A leucine lodged between the two cysteines of a CXXC motif marks the site on this target, a glutaredoxin family protein from a Chloroflexota bacterium. The binder is an antibody Fv.

Target: MALQPHPGTLLLYRRTDCTLCDEARILVQAALEQRVLRGESAVSVREVDVASDAELERRFGASVPVLSIDGMELGLAVSGRQIQAFLDRALGRAV

Starting Fv: VH: QVQLQESGPELVKPGASVKISCKASGYTFTKYEMSWVKQSNGKSLEWIGIILPKSGGTNYNQKFKGKATLTVDQASSTAYMQLNSLTSEDSAVYYCVRMDQGQGVFDYWGQGTTLTVSS VL: DIVLTQSPSSIYASLGERVTLTCKASQDIVDLFNWFQQKPGKSPKTLIYRSDRLLDGVPSRFSGGGSGQDYSLTISSLEFEDIGIYYCLQLSPTTYTFGGGTRLEIK

Co-folded model of the target and the binder:
Amino acid sequence: MALQPHPGTLLLYRRTDCTLCDEARILVQAALEQRVLRGESAVSVREVDVASDAELERRFGASVPVLSIDGMELGLAVSGRQIQAFLDRALGRAV
Amino acid sequence: QVQLQESGPELVKPGASVKISCKASGYTFTKYEMSWVKQSNGKSLEWIGIILPKSGGTNYNQKFKGKATLTVDQASSTAYMQLNSLTSEDSAVYYCVRMDQGQGVFDYWGQGTTLTVSS
Amino acid sequence: DIVLTQSPSSIYASLGERVTLTCKASQDIVDLFNWFQQKPGKSPKTLIYRSDRLLDGVPSRFSGGGSGQDYSLTISSLEFEDIGIYYCLQLSPTTYTFGGGTRLEIK
């Protein structure tokens, strides 16, 4: 049986002292909560500091906050509407 | 007080390369990003790219890939931009500008470096 | 590519007048919008970020607003020192783009 790709984990790549990253966390949590209220599965969020790894800093440092799940990415994730659309595309949408 | 001091004006021949410097002072160099901007004919502005001084990571405007190379020297708190294969279309004023990515702002601009590529 | 169209291209206004400059994006963008002023022969000076937030030291007569595709900069009462060219700038994940500028002159 193949391992399920992060079926309940969304990565938020960020840095410390990042106001936009803090706002993104709040927007993501609100969007995921709203999806649960519509009947979607719960999704956990794991924050990753890009300074913890030179490769992450190289890939994402200019684009934080970055949302990532199942190989899909959204850079500069600071809009609630963009975040909602991204989650719907990556995870599907219930009726 | 934040200052960005760019190198002096350059007069160069077509086909040559030039390296413009931007020395930063008044802040922790590795805490902020550095962008470069081209201003043509005293008005038209184009973003060239951004560099993260801590990692050396870069992201370029597609138009300037292969034309511009961004580097930093952390020890001297200096950002550099090299422009290759110069033509008259590269004649412009070039600015370094500090970016606070966490706030989404270009907050301090260098004084500009005038580049003239003579035919 | 996202295109920013600034209008009008020139404004001729009297001291004390309320002046509004606009910047229209070719598609919806996030509100990571800067406005900056450039006086003749000088480097740019940023006035506003995130569409409506003033940088420290910017006079309170400046304000910004907008969302989606439509953004504006307002000077509530024009002063002589406000002469110059005003540019908008959007920040997006793929590129940063500038408007073409609006020249502000005093009548």
């Amino acid at each position: 049986m193949a391992l399920q790709p992060h079926p309940g984990t969304l990565l938020l790549y960020r840095r410390t002292d990042c106001t936009l990253c803090d706002e993104a966390r709040i927007l993501v949590q609100a969007a995921l909560e709203q999806r649960v209220l519509r009947g979607e599965s719960a999704v956990s969020v794991r924050e990753v500091d890009v300074a913890s790894d030179a490769e992450l800093e190289r890939r994402f440092g200019a684009s934080v906050p970055v949302l990532s799940i199942d190989g899909m990415e959204l850079g500069l994730a600071v809009s609630g509407r963009q975040i909602q659309a991204f989650l719907d595309r990556a995870l599907g949408r219930a009726v | 007080q934040v200052q960005l001091q760019e190198s002096g004006p350059e007069l160069v021949k077509p086909g040559a390369s030039v390296k413009i410097s931007c020395k930063a002072s008044g802040y922790t160099f590795t805490k902020y990003e550095m962008s470069w901007v081209k201003q043509s004919n005293g008005k038209s502005l184009e973003w060239i790219g951004i560099i993260l001084p801590k990692s050396g990571g870069t992201n370029y405007n597609q138009k300037f890939k292969g034309k511009a190379t961004l580097t930093v020297d952390q020890a001297s708190s200096t950002a550099y931009m090299q422009l290759n294969s110069l033509t008259s279309e590269d004649s412009a004023v070039y600015y370094c500008v500090r970016m606070d990515q966490g706030q989404g702002v270009f907050d301090y601009w260098g004084q500009g470096t005038t580049l003239t590529v003579s035919s | 590519d996202i295109v920013l169209t600034q209008s009008p291209s020139s404004i001729y206004a009297s001291l004390g007048e309320r002046v509004t400059l606009t910047c229209k994006a070719s598609q919806d963008i996030v509100d990571l919008f800067n406005w900056f002023q450039q006086k003749p022969g000088k480097s740019p000076k940023t006035l506003i970020y995130r569409s409506d937030r003033l940088l420290d030291g910017v006079p309170s007569r400046f304000s910004g607003g907008g969302s989606g595709q439509d953004y504006s900069l307002t000077i509530s009462s024009l002063e002589f020192e406000d002469i110059g060219i005003y540019y908008c700038l959007q920040l997006s994940p793929t590129t940063y783009t500038f408007g073409g500028g609006t020249r502000l002159e005093i009548k």

Every structure and binding outcome here comes from computation rather than experiment. Numbering is sequential along each chain; binder residues are marked VH or VL, and unmarked residues are the target's.

At the outset, that leucine, L20, meets VL L32 and VL R50, which also forms a salt bridge with E23. The backbone of VH G102 hydrogen-bonds to those of T19 and L20, while VH E33 and VH Q101 engage R15. Each variant is built on the best design so far, the incumbent, and compared with it.

The first variant is VL F33→V/L55→M, at positions with no lasting target contact. Under these substitutions, predicted affinity goes up, and both are kept. Neither new residue engages the target, so the effect is presumably indirect and cannot be assigned to either alone.

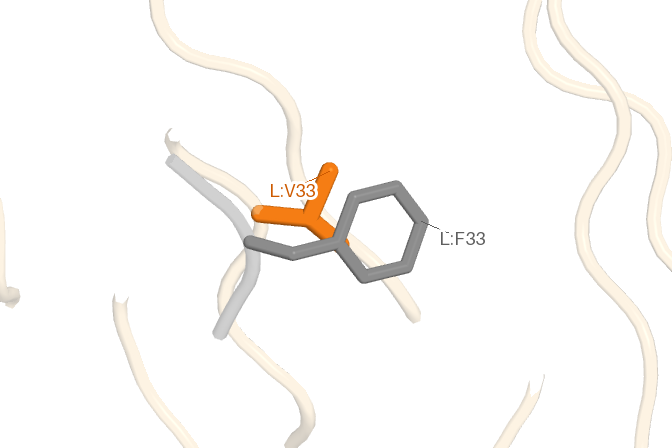
VL F33→V, with no target residue near enough to draw; close-ups show old side chains in gray, new ones in orange and target residues in blue. The close-ups each come from a single predicted structure, whose polar contacts are dashed; the description keeps to bonds found in a majority of the models.

VL L32→Y replaces a leucine nestled against L20, L76 and V78. The variant's predicted affinity comes out far behind the incumbent's, and the complex cannot be modelled reliably. A rigid ring may be too bulky for this hydrophobic cluster.

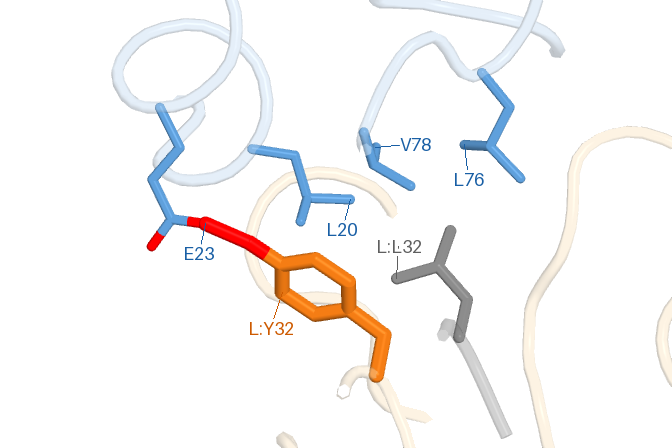
VL L32→Y beside target L20, E23, L76 and V78.

VH I50→L/VL L32→F alters the same leucine, along with an isoleucine that grazes A62. This binder is predicted to stick far worse than the incumbent, with no dependable placement. The VH substitution may contribute, but the result with both aromatics suggests a problem of shape beyond tyrosine's hydroxyl.

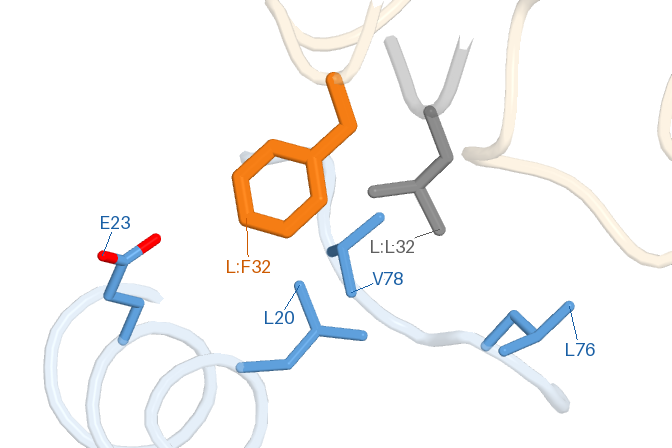
VL L32→F beside target L20, E23, L76 and V78.

VH Q101→N/Q103→N shortens two glutamines. In the incumbent, the first rests against A62 and hydrogen-bonds to the backbone of A62 and V64; the second lies against T19 and hydrogen-bonds to it. The pair probably leaves the Fv binding far less tightly, and its position becomes uncertain. Asparagine keeps the amide but may lack the reach at one or both positions.

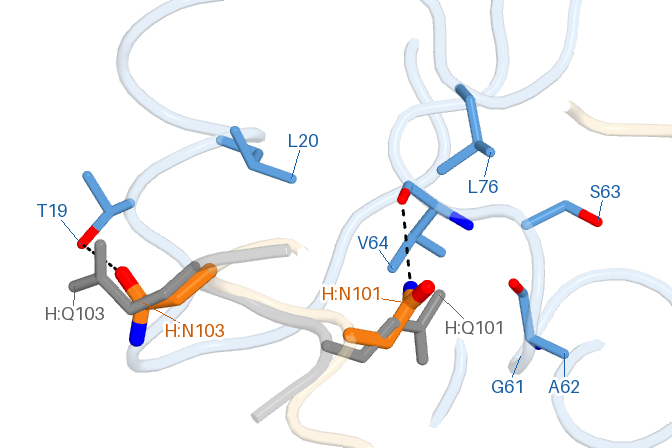
VH Q101→N/Q103→N with target T19, L20, G61–V64 and L76.

VL P93→F exchanges a proline that sits against G75 and L76. Under this substitution, computed affinity goes down sharply, and no convincing complex emerges. Proline both restrains a loop and offers a compact nonpolar face; phenylalanine plausibly sacrifices both.

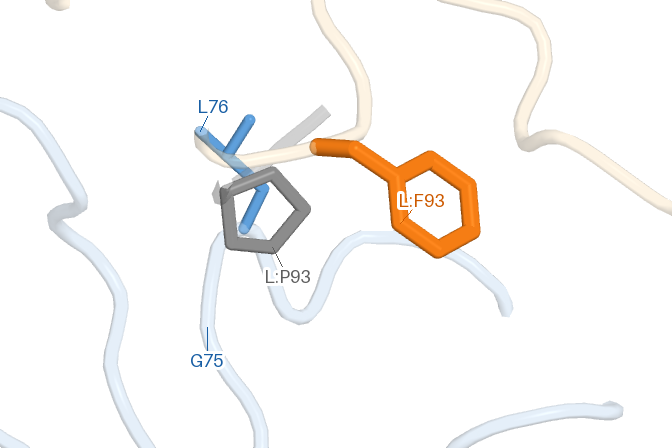
VL P93→F, overlaid on the earlier design's pose, with target G75 and L76.

In VH N59→D/VL D28→N, the asparagine only brushes A62, while the aspartate forms a salt bridge with R81. Predicted affinity comes out far behind, without a trustworthy pose. Neutralizing the partner of R81 is a likely cause, though the new charge near A62 could also be costly.

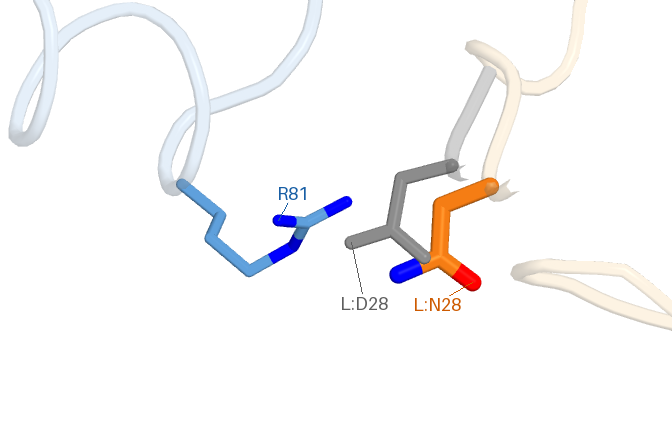
VL D28→N with target R81.

VL S51→D changes a CDR-L2 serine that makes no persistent contact. The binder bearing it is expected to stick better and becomes the incumbent. The aspartate also stays clear of the target, so contacts do not explain the gain.

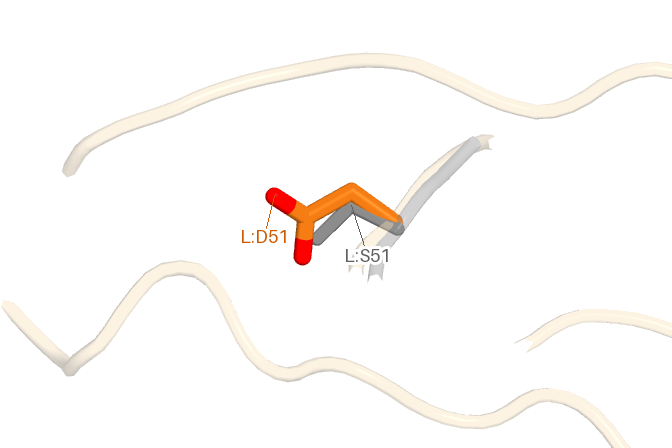
VL S51→D, with no target residue near enough to draw.

VH S55→H/VL V30→Y replaces a serine lying against E57 and a valine that skims L76, V78 and Q82. These substitutions probably leave the Fv binding much less tightly, and it cannot be placed with confidence. Either ring could crowd a space that accommodated a small side chain.

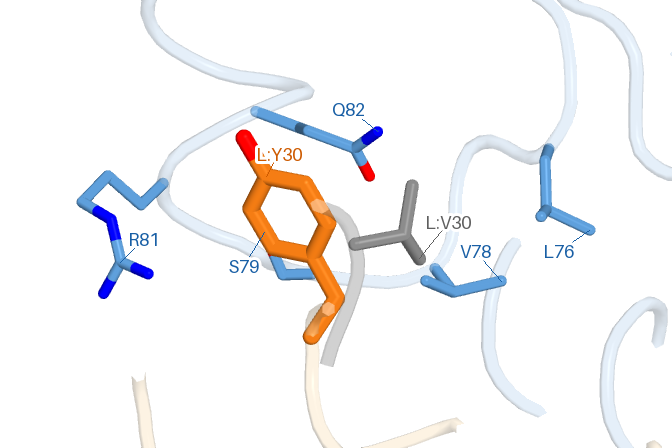
VL V30→Y among target L76, V78, S79, R81 and Q82.

VH S55→K/VL Y96→W revisits the serine beside E57 and enlarges a tyrosine in faint contact with A62. Modelled affinity goes down. The lysine hydrogen-bonds to the A51 backbone instead of pairing with E57, and the tryptophan still only grazes A62. VH E33 and VH Q101 pick up interactions with R15, and VH L52 meets E57, but VL D28 loses its salt bridge to R81. That loss may outweigh the gains.

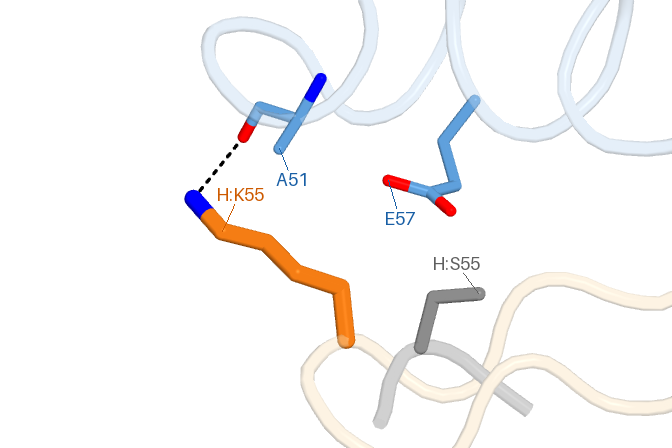
VH S55→K with target A51 and E57.

VH G57→Y/VL V30→T alters a glycine without steady contacts and the valine skimming L76, V78 and Q82. Predicted affinity comes out far ahead, and both substitutions carry forward. The tyrosine lies against E57 and R58 and hydrogen-bonds to the A54 backbone. The threonine bonds to the L76 backbone, and VL D28 gains a hydrogen bond to Q82. The ring apparently covers unused helical surface, while threonine adds a hydroxyl at about valine's size; their shares cannot be separated.

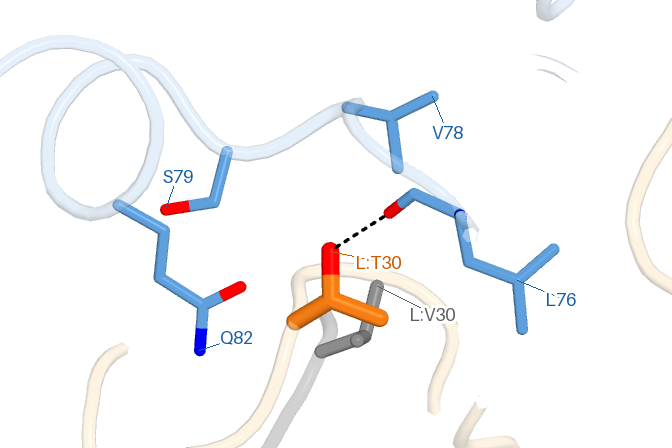
VL V30→T among target L76, V78, S79 and Q82.

VH Y57→R/G102→R replaces that tyrosine and the glycine whose backbone bonds to T19 and L20. This binder is predicted to stick about as well as the incumbent, which stays. VH R57 contacts R58 and bonds to the E57 backbone. VH R102 preserves the backbone pairing, bonds to the T16 backbone and lies along R15, D17 and C18, while VH Q101 gains a bond to R15. These additions may be offset by repulsion between VH R102 and R15, and by VH L52 leaving G61 and A62.

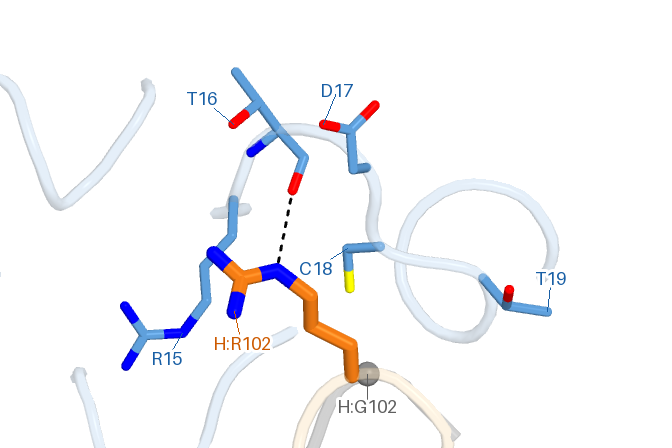
VH G102→R alongside target R15, T16, D17, C18 and T19.

VH L52→I/VL L91→T changes one leucine resting against G61 and A62 and another at the fringe of L76. The pair probably leaves binding far weaker, with no reliable arrangement of the complex. Both replacements branch at the β-carbon, which could disturb the fit, and threonine also removes nonpolar surface.

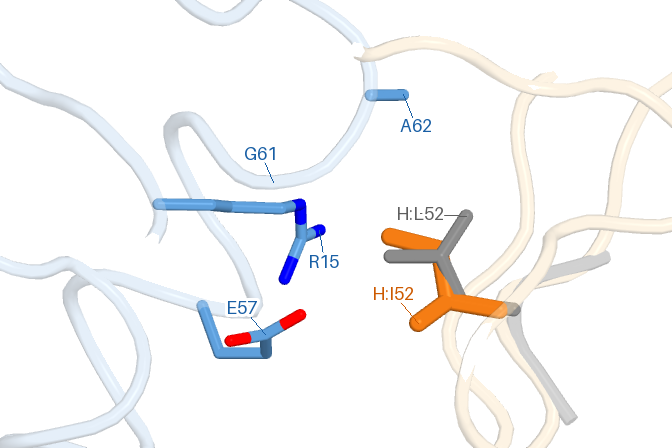
VH L52→I with target R15, E57, G61 and A62.

VH K31→T/VL Y96→F alters a lysine with no lasting contact and the tyrosine that brushes A62. Under these substitutions, predicted affinity goes down. Neither new residue holds a target contact, and VH Y57 loses its bond to A54. Phenylalanine and tryptophan both lack tyrosine's hydroxyl, which may matter here, although neither is tested alone.

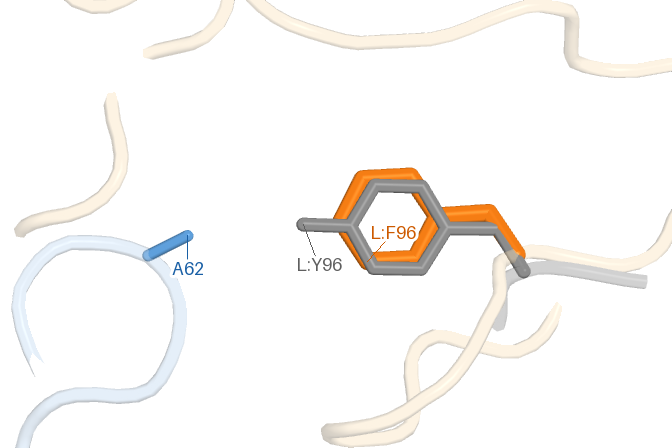
VL Y96→F near target A62.

VH P53→T/Q103→N replaces a proline that does not engage the target and the glutamine bonded to T19. Computed affinity comes out ahead, making this the incumbent. The threonine makes no steady contact, and the asparagine only skims T19 and L20. VH Q101 gains a bond to R15 but leaves A62, and VH Y57 loses its bond to A54, so contacts offer no clear explanation. Asparagine is evidently tolerated at VH 103 here, pointing to VH Q101→N as the likelier liability in the earlier pair.

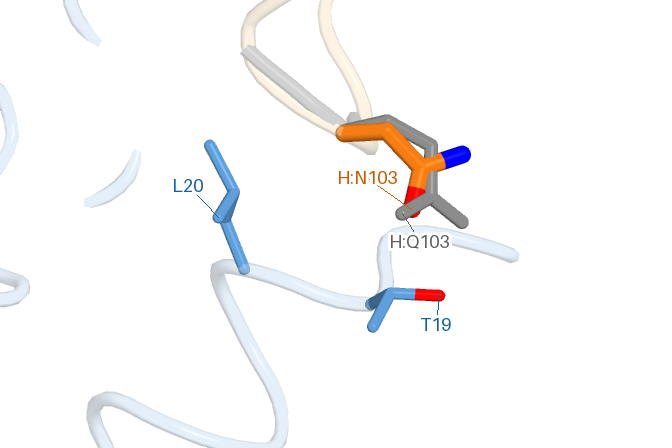
VH Q103→N beside target T19 and L20.

VH G104→I/VL L91→N changes residues in light contact with L20 and L76, respectively. This binder is predicted to stick far worse. The isoleucine meets both target leucines, and the asparagine still grazes L76. VH Q101 regains A62 and VL T30 bonds to Q82, but VH Q101 loses R15 and V64, and VH G102 loses its backbone bond to T19. Added bulk may displace CDR-H3, though a polar residue at VL 91 is again a suspect.

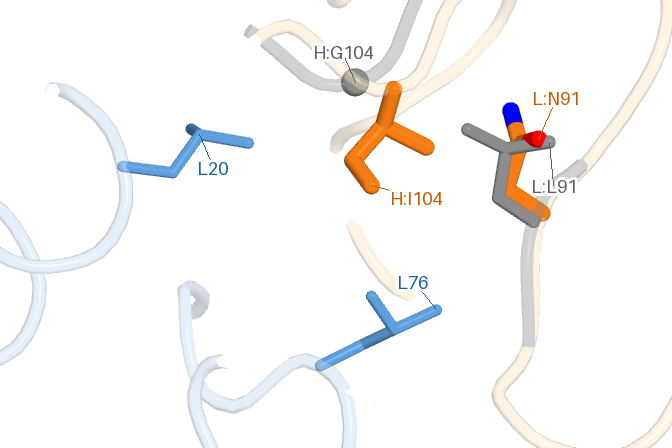
VH G104→I/VL L91→N with target L20 and L76.

The best design overall carries VH P53→T/G57→Y/Q103→N and VL V30→T/F33→V/S51→D/L55→M. Its interface is modelled with confidence, and its predicted binding is far better than that of the starting Fv.

Final Fv: VH: QVQLQESGPELVKPGASVKISCKASGYTFTKYEMSWVKQSNGKSLEWIGIILTKSGYTNYNQKFKGKATLTVDQASSTAYMQLNSLTSEDSAVYYCVRMDQGNGVFDYWGQGTTLTVSS VL: DIVLTQSPSSIYASLGERVTLTCKASQDITDLVNWFQQKPGKSPKTLIYRDDRLMDGVPSRFSGGGSGQDYSLTISSLEFEDIGIYYCLQLSPTTYTFGGGTRLEIK

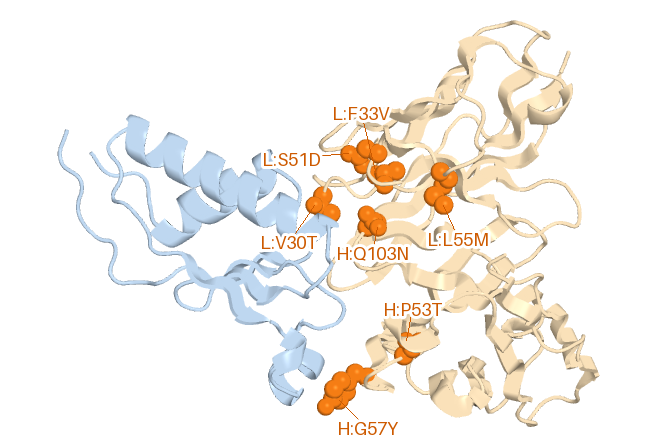
The final complex, with the target in pale blue, the binder in pale orange and side chains that differ from the start as orange spheres.

Against this target, the predictions favor a compact hydrophobic center: leucine at VL 32 against L20, L76 and V78, and proline at VL 93 against G75. Aromatics are disfavored at both. In CDR-H3, they favor glutamine at VH 101, reaching R15 and the G61 backbone, and preserved backbone bonds from VH 102 to T19 and L20. Around the rim, the preferred design pairs VL D28 with R81 and VL R50 with E23, and offers the small, polar VL T30 to the L76 backbone. It also sets VH L52 against G61 and A62, and VH Y57 across E57 and R58.

With less certainty, because the substitutions come in pairs, the predictions disfavor bulk at VL 30, VH 55 and VH 104, polar residues at VL 91, and replacing VL Y96. New contacts appear to be worth little when they come at the expense of established backbone bonds or salt bridges.